# Substitutions in a minibinder against the NUDIX enzyme YjhB

A tryptophan on one of the target's strands was the most distinctive residue of this site, offering a broad ring among other aromatic side chains and arginine-bearing loops. The target was ADP-ribose pyrophosphatase YjhB from Micromonosporaceae, and the binder was a helical protein of 71 residues. All structures and binding effects here were computed, with nothing measured experimentally.

Target sequence: MRVYTPRRAARVLLVDADDRVLLFAGFDPARPEHRYWFTPGGGLRPGESPAVGAVRELAEETGLRLDPAALGEPVRRETVEFPFDGVWYRQEQDFFLVRVPGWEVDTAGFDDVERASVTGHRWWSVPELGASPDRYYPADLPGLLTEVLAGAAGDPGDGADGGPAGAASDGGAAC

Starting binder: MSPAQKAVDEMYDKYEANGGTISKKEAVAIMKKHLDKSEYKKFAKKVPDGDLDEDALYDLFWDMLPNFAYR

Co-folded model of the target and the binder:
């Protein structure tokens, strides 16, 4: 029977004014031929809330500093199982949506493992993700982004009254 | 736990029980046990002929688990 190491993590859908999401490119050092893109984020410290962990990881990985109190509720909660460096994890993770006008990623806060195994970053649009042969996580990211950005483009409280679904550019993130 | 994750766990248990190998026949049988017909058809054809070592098994798991997520 496989043994899973429990882990908790926080992830960030960091989205710019053009509705592009930031992903990092990298690999598991044990499997360098398997390359993928992934969201900012990482493991929580003991006793750390998901919001605090998300902000800490975002600052470390991108240089963007936010108050954890400014994060809303997670847009997704899930459990995933995966191997890394010979260990199988069962990870509970929360995703937060963070919108910025744009951001120049600053990786000065990367540790030595990240410097060795993260090879770049890119802002991706939903159509680009849908068309790409590249591997990215979460695998359903185009659908997830479509859902959360449609919700964010509209007034949160007006979904029943003929809201901005047909006016996405007009409701565009100015909220 | 997803059907795909259950299949992956059982294949890895069989791989270990066999001393670091699993045959195509064994892997496909485990897939048939856990996966629905659509997923079985998709993944069984990706299993290489013969015995799978750790690298071949990892490549198979990479294909089977869409959220092979990583920090």
């Amino acid at each position: 029977m496989r043994v899973y190491t429990p882990r908790r993590a926080a992830r960030v859908l960091l989205v710019d004014a053009d509705d592009r999401v930031l992903l990092f490119a990298g690999f598991d050092p044990a499997r360098p031929e398997h390359r993928y893109w992934f969201t900012p984020g990482g493991g929580l410290r003991p006793g750390e809330s998901p919001a605090v962990g998300a902000v800490r990881e975002l600052a470390e990985e991108t240089g963007l500093r936010l108050d954890p109190a400014a994060l809303g509720e997670p847009v997704r909660r899930e459990t995933v199982e995966f191997p890394f460096d010979g260990v199988w994890y069962r990870q509970e993770q929360d995703f937060f949506l963070v919108r910025v006008p744009g951001w120049e990623v600053d990786t000065a806060g990367f540790d030595d493992v990240e410097r060795a195994s993260v090879t770049g970053h890119r802002w991706w649009s939903v159509p680009e993700l849908g068309a790409s042969p590249d591997r990215y996580y979460p695998a359903d990211l185009p659908g997830l982004l479509t859902e959360v950005l449609a919700g964010a483009a509209g007034d949160p409280g007006d979904g029943a009254d003929g809201g901005p679904a047909g006016a996405a550019s007009d409701g565009g993130a100015a909220c | 736990m997803s059907p795909a994750q259950k299949a992956v766990d059982e294949m890895y248990d069989k791989y270990e029980a066999n001393g670091g190998t699993i045959s195509k026949k064994e892997a496909v049988a485990i897939m048939k046990k856990h996966l629905d017909k659509s997923e079985y058809k998709k993944f069984a054809k990706k299993v290489p002929d013969g015995d799978l070592d750790e690298d071949a098994l990892y490549d198979l798991f990479w294909d089977m688990l869409p959220n092979f997520a990583y920090r």

Each candidate was made from the working design, meaning the best one so far. Residues belong to the binder unless labelled as the target's.

## Candidate 1: methionine 1 to tyrosine, tyrosine 58 to tryptophan, tryptophan 62 to glutamate

Predicted binding was greatly reduced, and no reliable pose emerged. Met1 had made no lasting contact, but on helix 4, Tyr58 had rested against target Arg31 and His34, and Trp62 against target His34, Tyr36 and Arg135. A small, charged glutamate probably could not replace that broad indole surface.

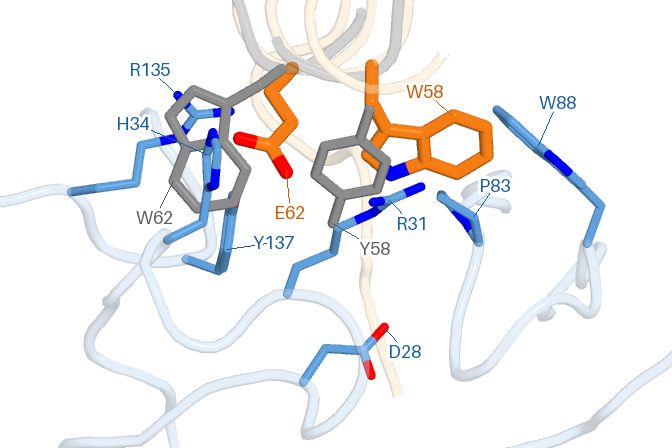
Tryptophan 62 to glutamate and tyrosine 58 to tryptophan, overlaid on the earlier pose near target Arg31, His34 and Arg135, with old side chains gray, new ones orange and target residues blue. Here and below, any dashes link polar atoms that lie close in one sampled model; some don't hold up in repeat predictions, and the text doesn't count them.

## Candidate 2: glutamine 5 to arginine, tyrosine 58 to glycine, tyrosine 70 to valine

This was a far poorer predicted binder, with no dependable placement. Gln5 on helix 1 had hydrogen-bonded to target Tyr4, and Tyr70 in the C-terminal tail had lain against target Phe82. Two contacting rings disappeared together, and glycine may also have loosened helix 4.

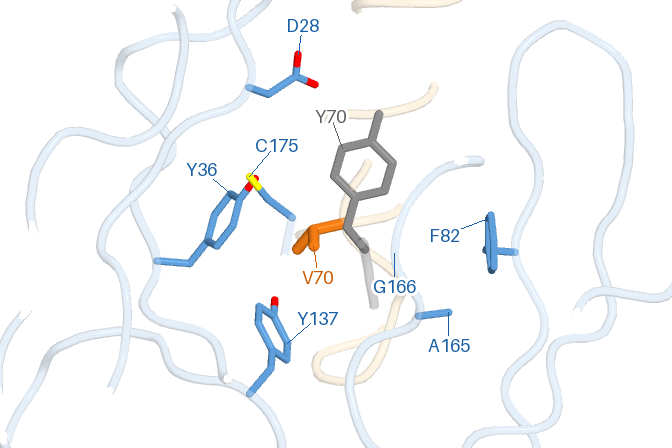
Tyrosine 70 to valine, with target Tyr36, Phe82 and Tyr137.

## Candidate 3: tyrosine 58 to glutamine, proline 66 to isoleucine, phenylalanine 68 to serine

Predicted binding fell sharply, leaving the pose uncertain. In the tail, Pro66 had only grazed the target, whereas Phe68 had leaned on target Pro83 and Trp88. Polar side chains at 58 and 68 plausibly gave up too much aromatic packing.

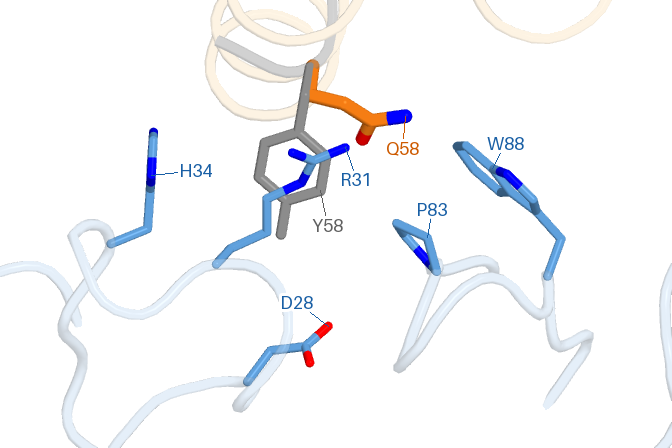
Tyrosine 58 to glutamine, overlaid on the earlier pose near target Arg31 and His34.

## Candidate 4: methionine 1 to leucine, tyrosine 15 to valine, alanine 69 to glycine

Predicted binding was greatly improved, and all three substitutions entered the working design. Leu1 gained a contact with target Glu81, while position 15 stayed uninvolved. Gly69 only brushed target Tyr137, where alanine had packed.

Elsewhere, Trp62 added a hydrogen bond to target His34 and packing against target Arg35, and Phe68 gained a backbone hydrogen bond to target Arg135. Losses included the salt bridge from Glu54 to target Arg31. Glycine's flexibility may have let the tail settle better, though its effect was not isolated.

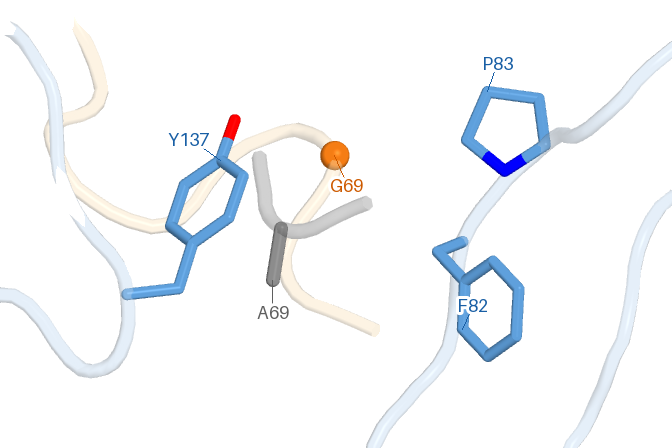
Alanine 69 to glycine near target Phe82, Pro83 and Tyr137, with the old binder overlaid on the new pose.

## Candidate 5: aspartate 55 to tyrosine, tryptophan 62 to threonine, arginine 71 to leucine

The result was a much poorer predicted binder that could not be placed reliably. Asp55 on helix 4 had formed a salt bridge with target Arg31. The terminal Arg71 had hydrogen-bonded to target Tyr36 and lain against target Tyr36, Phe38 and Phe82. Losing either charged group, or the Trp62 ring, could have been responsible.

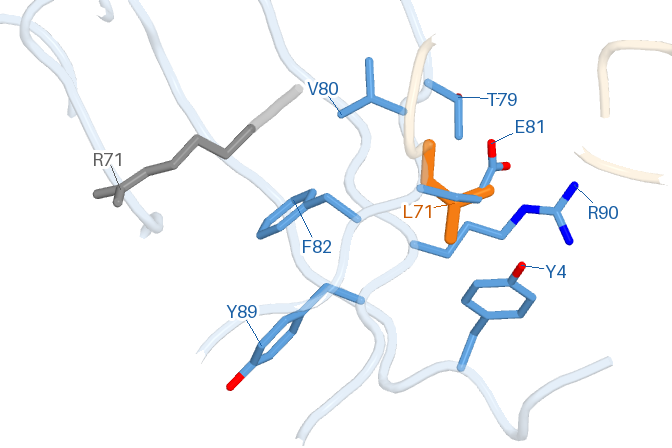
Arginine 71 to leucine, overlaid on the earlier pose near target Val80, Glu81 and Phe82.

## Candidate 6: aspartate 13 to valine, proline 66 to valine, arginine 71 to glutamate

Predicted binding dropped steeply, and no convincing pose remained. Asp13 had hydrogen-bonded to the backbone of target Met1, and Pro66 had made a backbone hydrogen bond to target Arg135. Glutamate at 71 might have suited nearby target Arg11, but the surrounding aromatic faces probably preferred a cation.

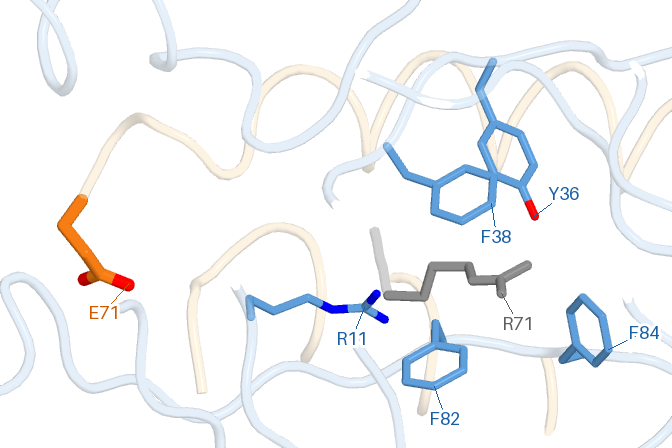
Arginine 71 to glutamate, overlaid on the earlier pose near target Arg11, Tyr36 and Phe38.

## Candidate 7: aspartate 9 to serine, histidine 34 to arginine, aspartate 63 to glutamate

Predicted binding was essentially unchanged, so the working design stayed. On helix 1, Ser9 merely grazed target Tyr4, to which aspartate had hydrogen-bonded, and Gln5 lost its bond to the same residue. New Leu1 packing against target Thr79 and Val80 may have compensated. Positions 34 and 63 had no persistent contacts before or after.

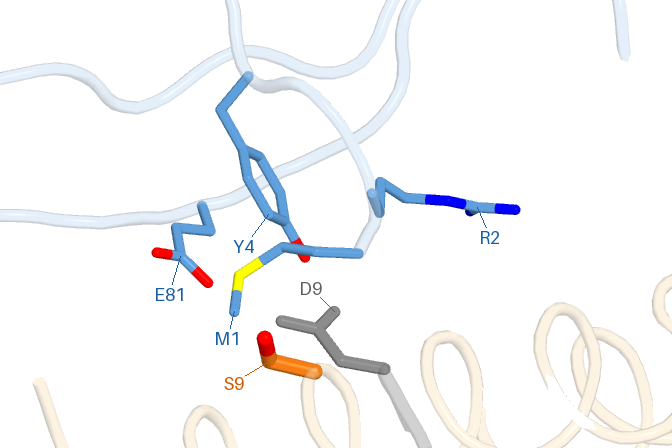
Aspartate 9 to serine, with target Arg2, Tyr4 and Glu81.

## Candidate 8: aspartate 9 to serine, alanine 44 to valine, phenylalanine 61 to leucine

This was a better predicted binder and became the working design. Here Ser9 kept the hydrogen bond to target Tyr4, Leu1 again reached target Thr79 and Val80, and Val8 met target Trp88. Neither position 44 on helix 3 nor 61 on helix 4 steadily touched the target. Since serine had brought no net gain in candidate 7, these two may have helped indirectly by adjusting the helices.

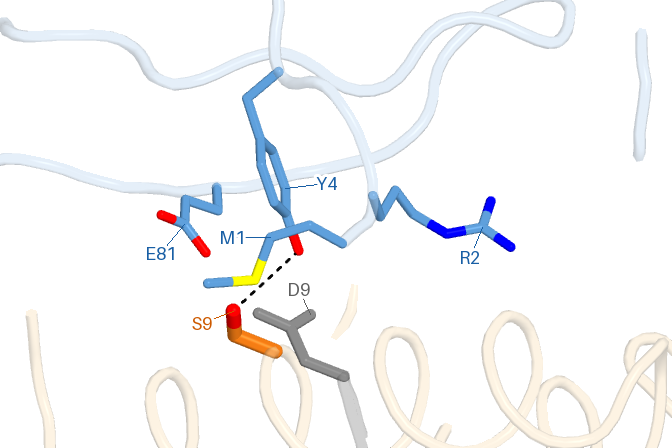
Aspartate 9 to serine, with target Met1, Arg2 and Tyr4.

## Candidate 9: leucine 1 to glutamine, tryptophan 62 to phenylalanine, tyrosine 70 to phenylalanine

Predicted binding was much reduced, with no trustworthy pose. Tyr70 had hydrogen-bonded to target Glu78 and Gln93 while nestling among target Val80, Phe95, Tyr137 and Pro138. Phenylalanine lacks both tyrosine's hydroxyl and tryptophan's ring NH, so aromatic character alone may have been insufficient. Glutamine also put a polar group where Leu1 had packed.

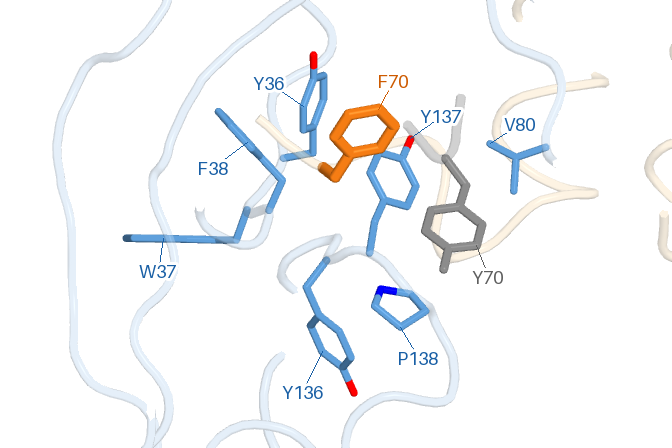
Tyrosine 70 to phenylalanine, overlaid on the earlier pose near target Val80, Tyr137 and Pro138.

## Candidate 10: tyrosine 12 to lysine, aspartate 13 to tryptophan, tyrosine 58 to tryptophan

A far poorer predicted binder resulted, and its pose shifted. On helix 1, Lys12 traded tyrosine's packing against target Arg2 and Trp88 for a salt bridge to target Glu81, while Trp13 found no steady partner. Trp58 left target His34 for target Phe82, Pro83 and Trp88, and Leu1 lost its strand contacts. The new interactions apparently could not repay the old.

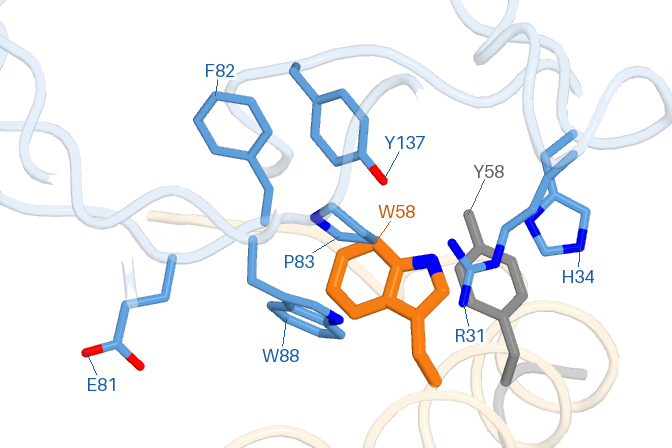
Tyrosine 58 to tryptophan, with target Arg31, His34, Phe82 and Trp88.

## Candidate 11: tyrosine 12 to asparagine, aspartate 59 to glutamate, arginine 71 to leucine

Predicted binding was strongly reduced. Asn12 bonded to target Tyr4 but no longer covered target Trp88. Glu59 behaved like aspartate, bonding to target His34 near the like-charged target Glu33. Leu71 retained target Phe82 and Phe84 but lost target Tyr36 and Phe38, making positions 12 and 71 the likelier causes.

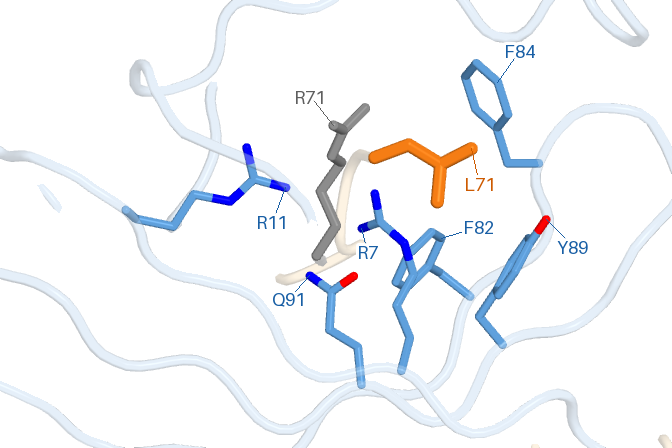
Arginine 71 to leucine near target Arg7, Phe82 and Phe84, with the old binder overlaid on the new pose.

## Candidate 12: leucine 1 to glutamate, serine 9 to alanine, tyrosine 58 to phenylalanine

This combination gave a much poorer predicted binder. Glu1 placed a negative charge beside target Glu81, and Ala9 lost the hydrogen bond to target Tyr4. Phe58 preserved the packing against target Arg31 and His34, so repulsion and the missing serine hydroxyl seemed the more plausible explanations.

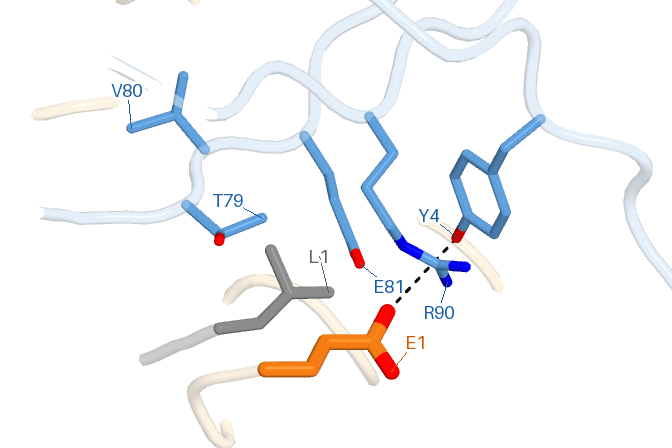
Leucine 1 to glutamate, with target Thr79, Val80 and Glu81.

## Candidate 13: glutamine 5 to tyrosine, leucine 65 to isoleucine, arginine 71 to glutamine

Predicted binding declined heavily. Tyr5 gained packing against target Glu81, and Ile65 in the tail kept its backbone bond to target Arg135. Gln71, however, lost target Tyr36 and Phe38 just as leucine had, suggesting that arginine's reach and flat, charged tip mattered.

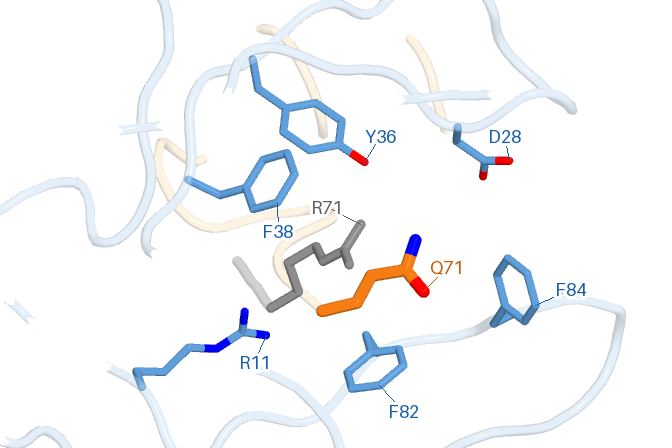
Arginine 71 to glutamine, with target Tyr36, Phe38, Phe82 and Phe84.

## Candidate 14: tyrosine 12 to glutamine, proline 66 to tryptophan, phenylalanine 68 to tryptophan

The candidate was a far poorer predicted binder, without a credible pose. Tyr12 and Phe68 had both touched target Trp88, and Pro66 and Phe68 had made backbone bonds to target Arg135. Two bulky indoles may have crowded the tail while glutamine removed a ring from helix 1.

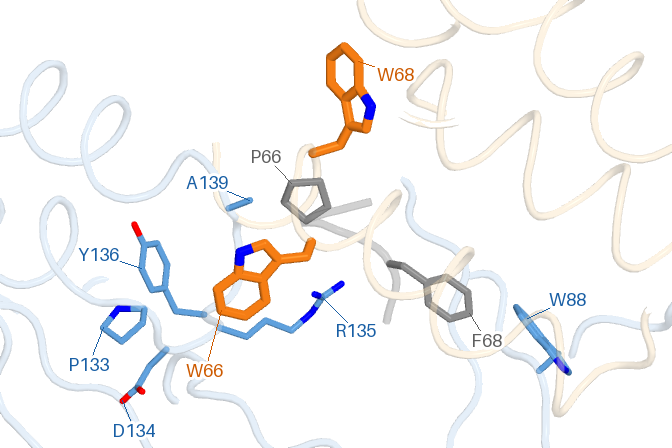
Proline 66 and phenylalanine 68 to tryptophan, overlaid on the earlier pose near target Trp88 and Arg135.

## Candidate 15: glutamate 16 to phenylalanine, leucine 65 to tyrosine, phenylalanine 68 to glutamine

Predicted binding was severely reduced, and the binder adopted a different pose. Phe16 lost glutamate's hydrogen bond to the backbone of target Arg2, Tyr65 only skimmed target Arg135, and Gln68 held no stable contact. The Phe68 ring may have been positioning the tail for its backbone bonds.

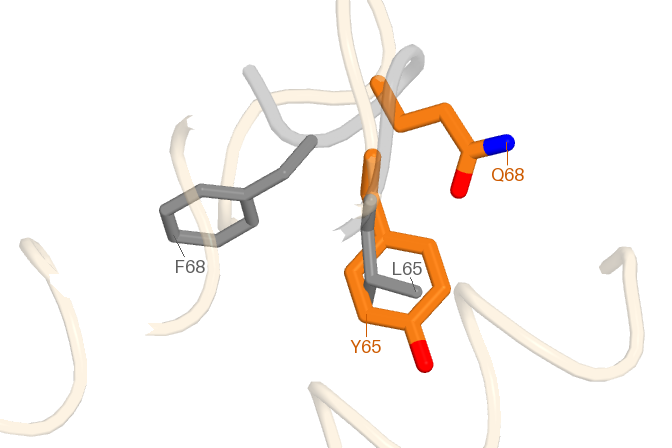
Phenylalanine 68 to glutamine and leucine 65 to tyrosine, with the old binder overlaid on the new pose.

## Candidate 16: glutamine 5 to methionine, serine 9 to aspartate, glycine 69 to isoleucine

Predicted binding suffered a large reduction. Met5 lay against target Tyr4, Glu81 and Trp88, Asp9 paired with target Arg2, and Ile69 pressed on target Tyr137. Yet the pose shifted, and Leu1 lost target Thr79 and Val80. A branched residue may have prevented a tail conformation that glycine allowed.

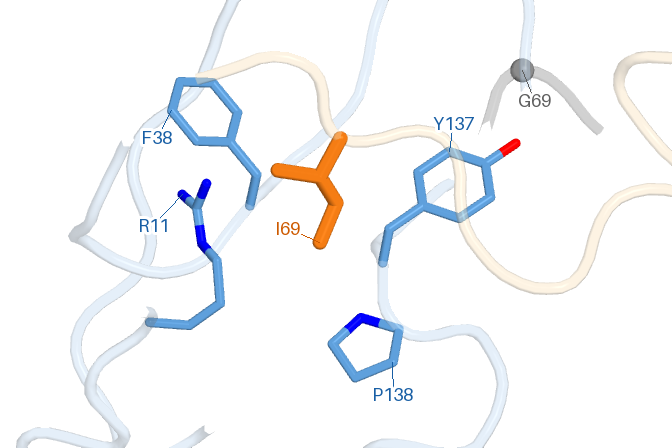
Glycine 69 to isoleucine near target Tyr137 and Pro138, with the old binder overlaid on the new pose.

## The final design

Candidate 8 was the best overall, a far better predicted binder than the start, with a confidently modelled interface. It carried Leu1, Val15 and Gly69 from candidate 4, plus Ser9, Val44 and Leu61.

Final sequence: LSPAQKAVSEMYDKVEANGGTISKKEAVAIMKKHLDKSEYKKFVKKVPDGDLDEDALYDLLWDMLPNFGYR

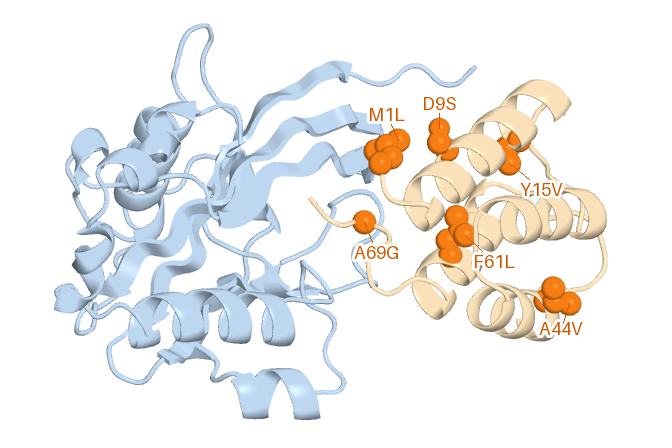
The final complex, with the target pale blue, the binder pale orange and side chains differing from the start as orange spheres.

## What this target wanted

Because substitutions came in threes, these preferences remained inferences. In the tail, the predictions favored phenylalanine at 68 against target Trp88, flexible glycine at 69, tyrosine at 70 bonding to target Glu78 and Gln93, and arginine at 71 among the target's aromatic rings. On helix 4, they favored tryptophan at 62 beside target His34, with tyrosine at 58 and an acid at 55 facing target Arg31. Near the N-terminus, they favored leucine at 1, a hydrogen-bonding residue at 9 and an aromatic ring at 12.

The predictions argued against acids at 1 or 71, smaller side chains at 62, polar replacements for the contacting rings, and extra bulk at 66 or 69.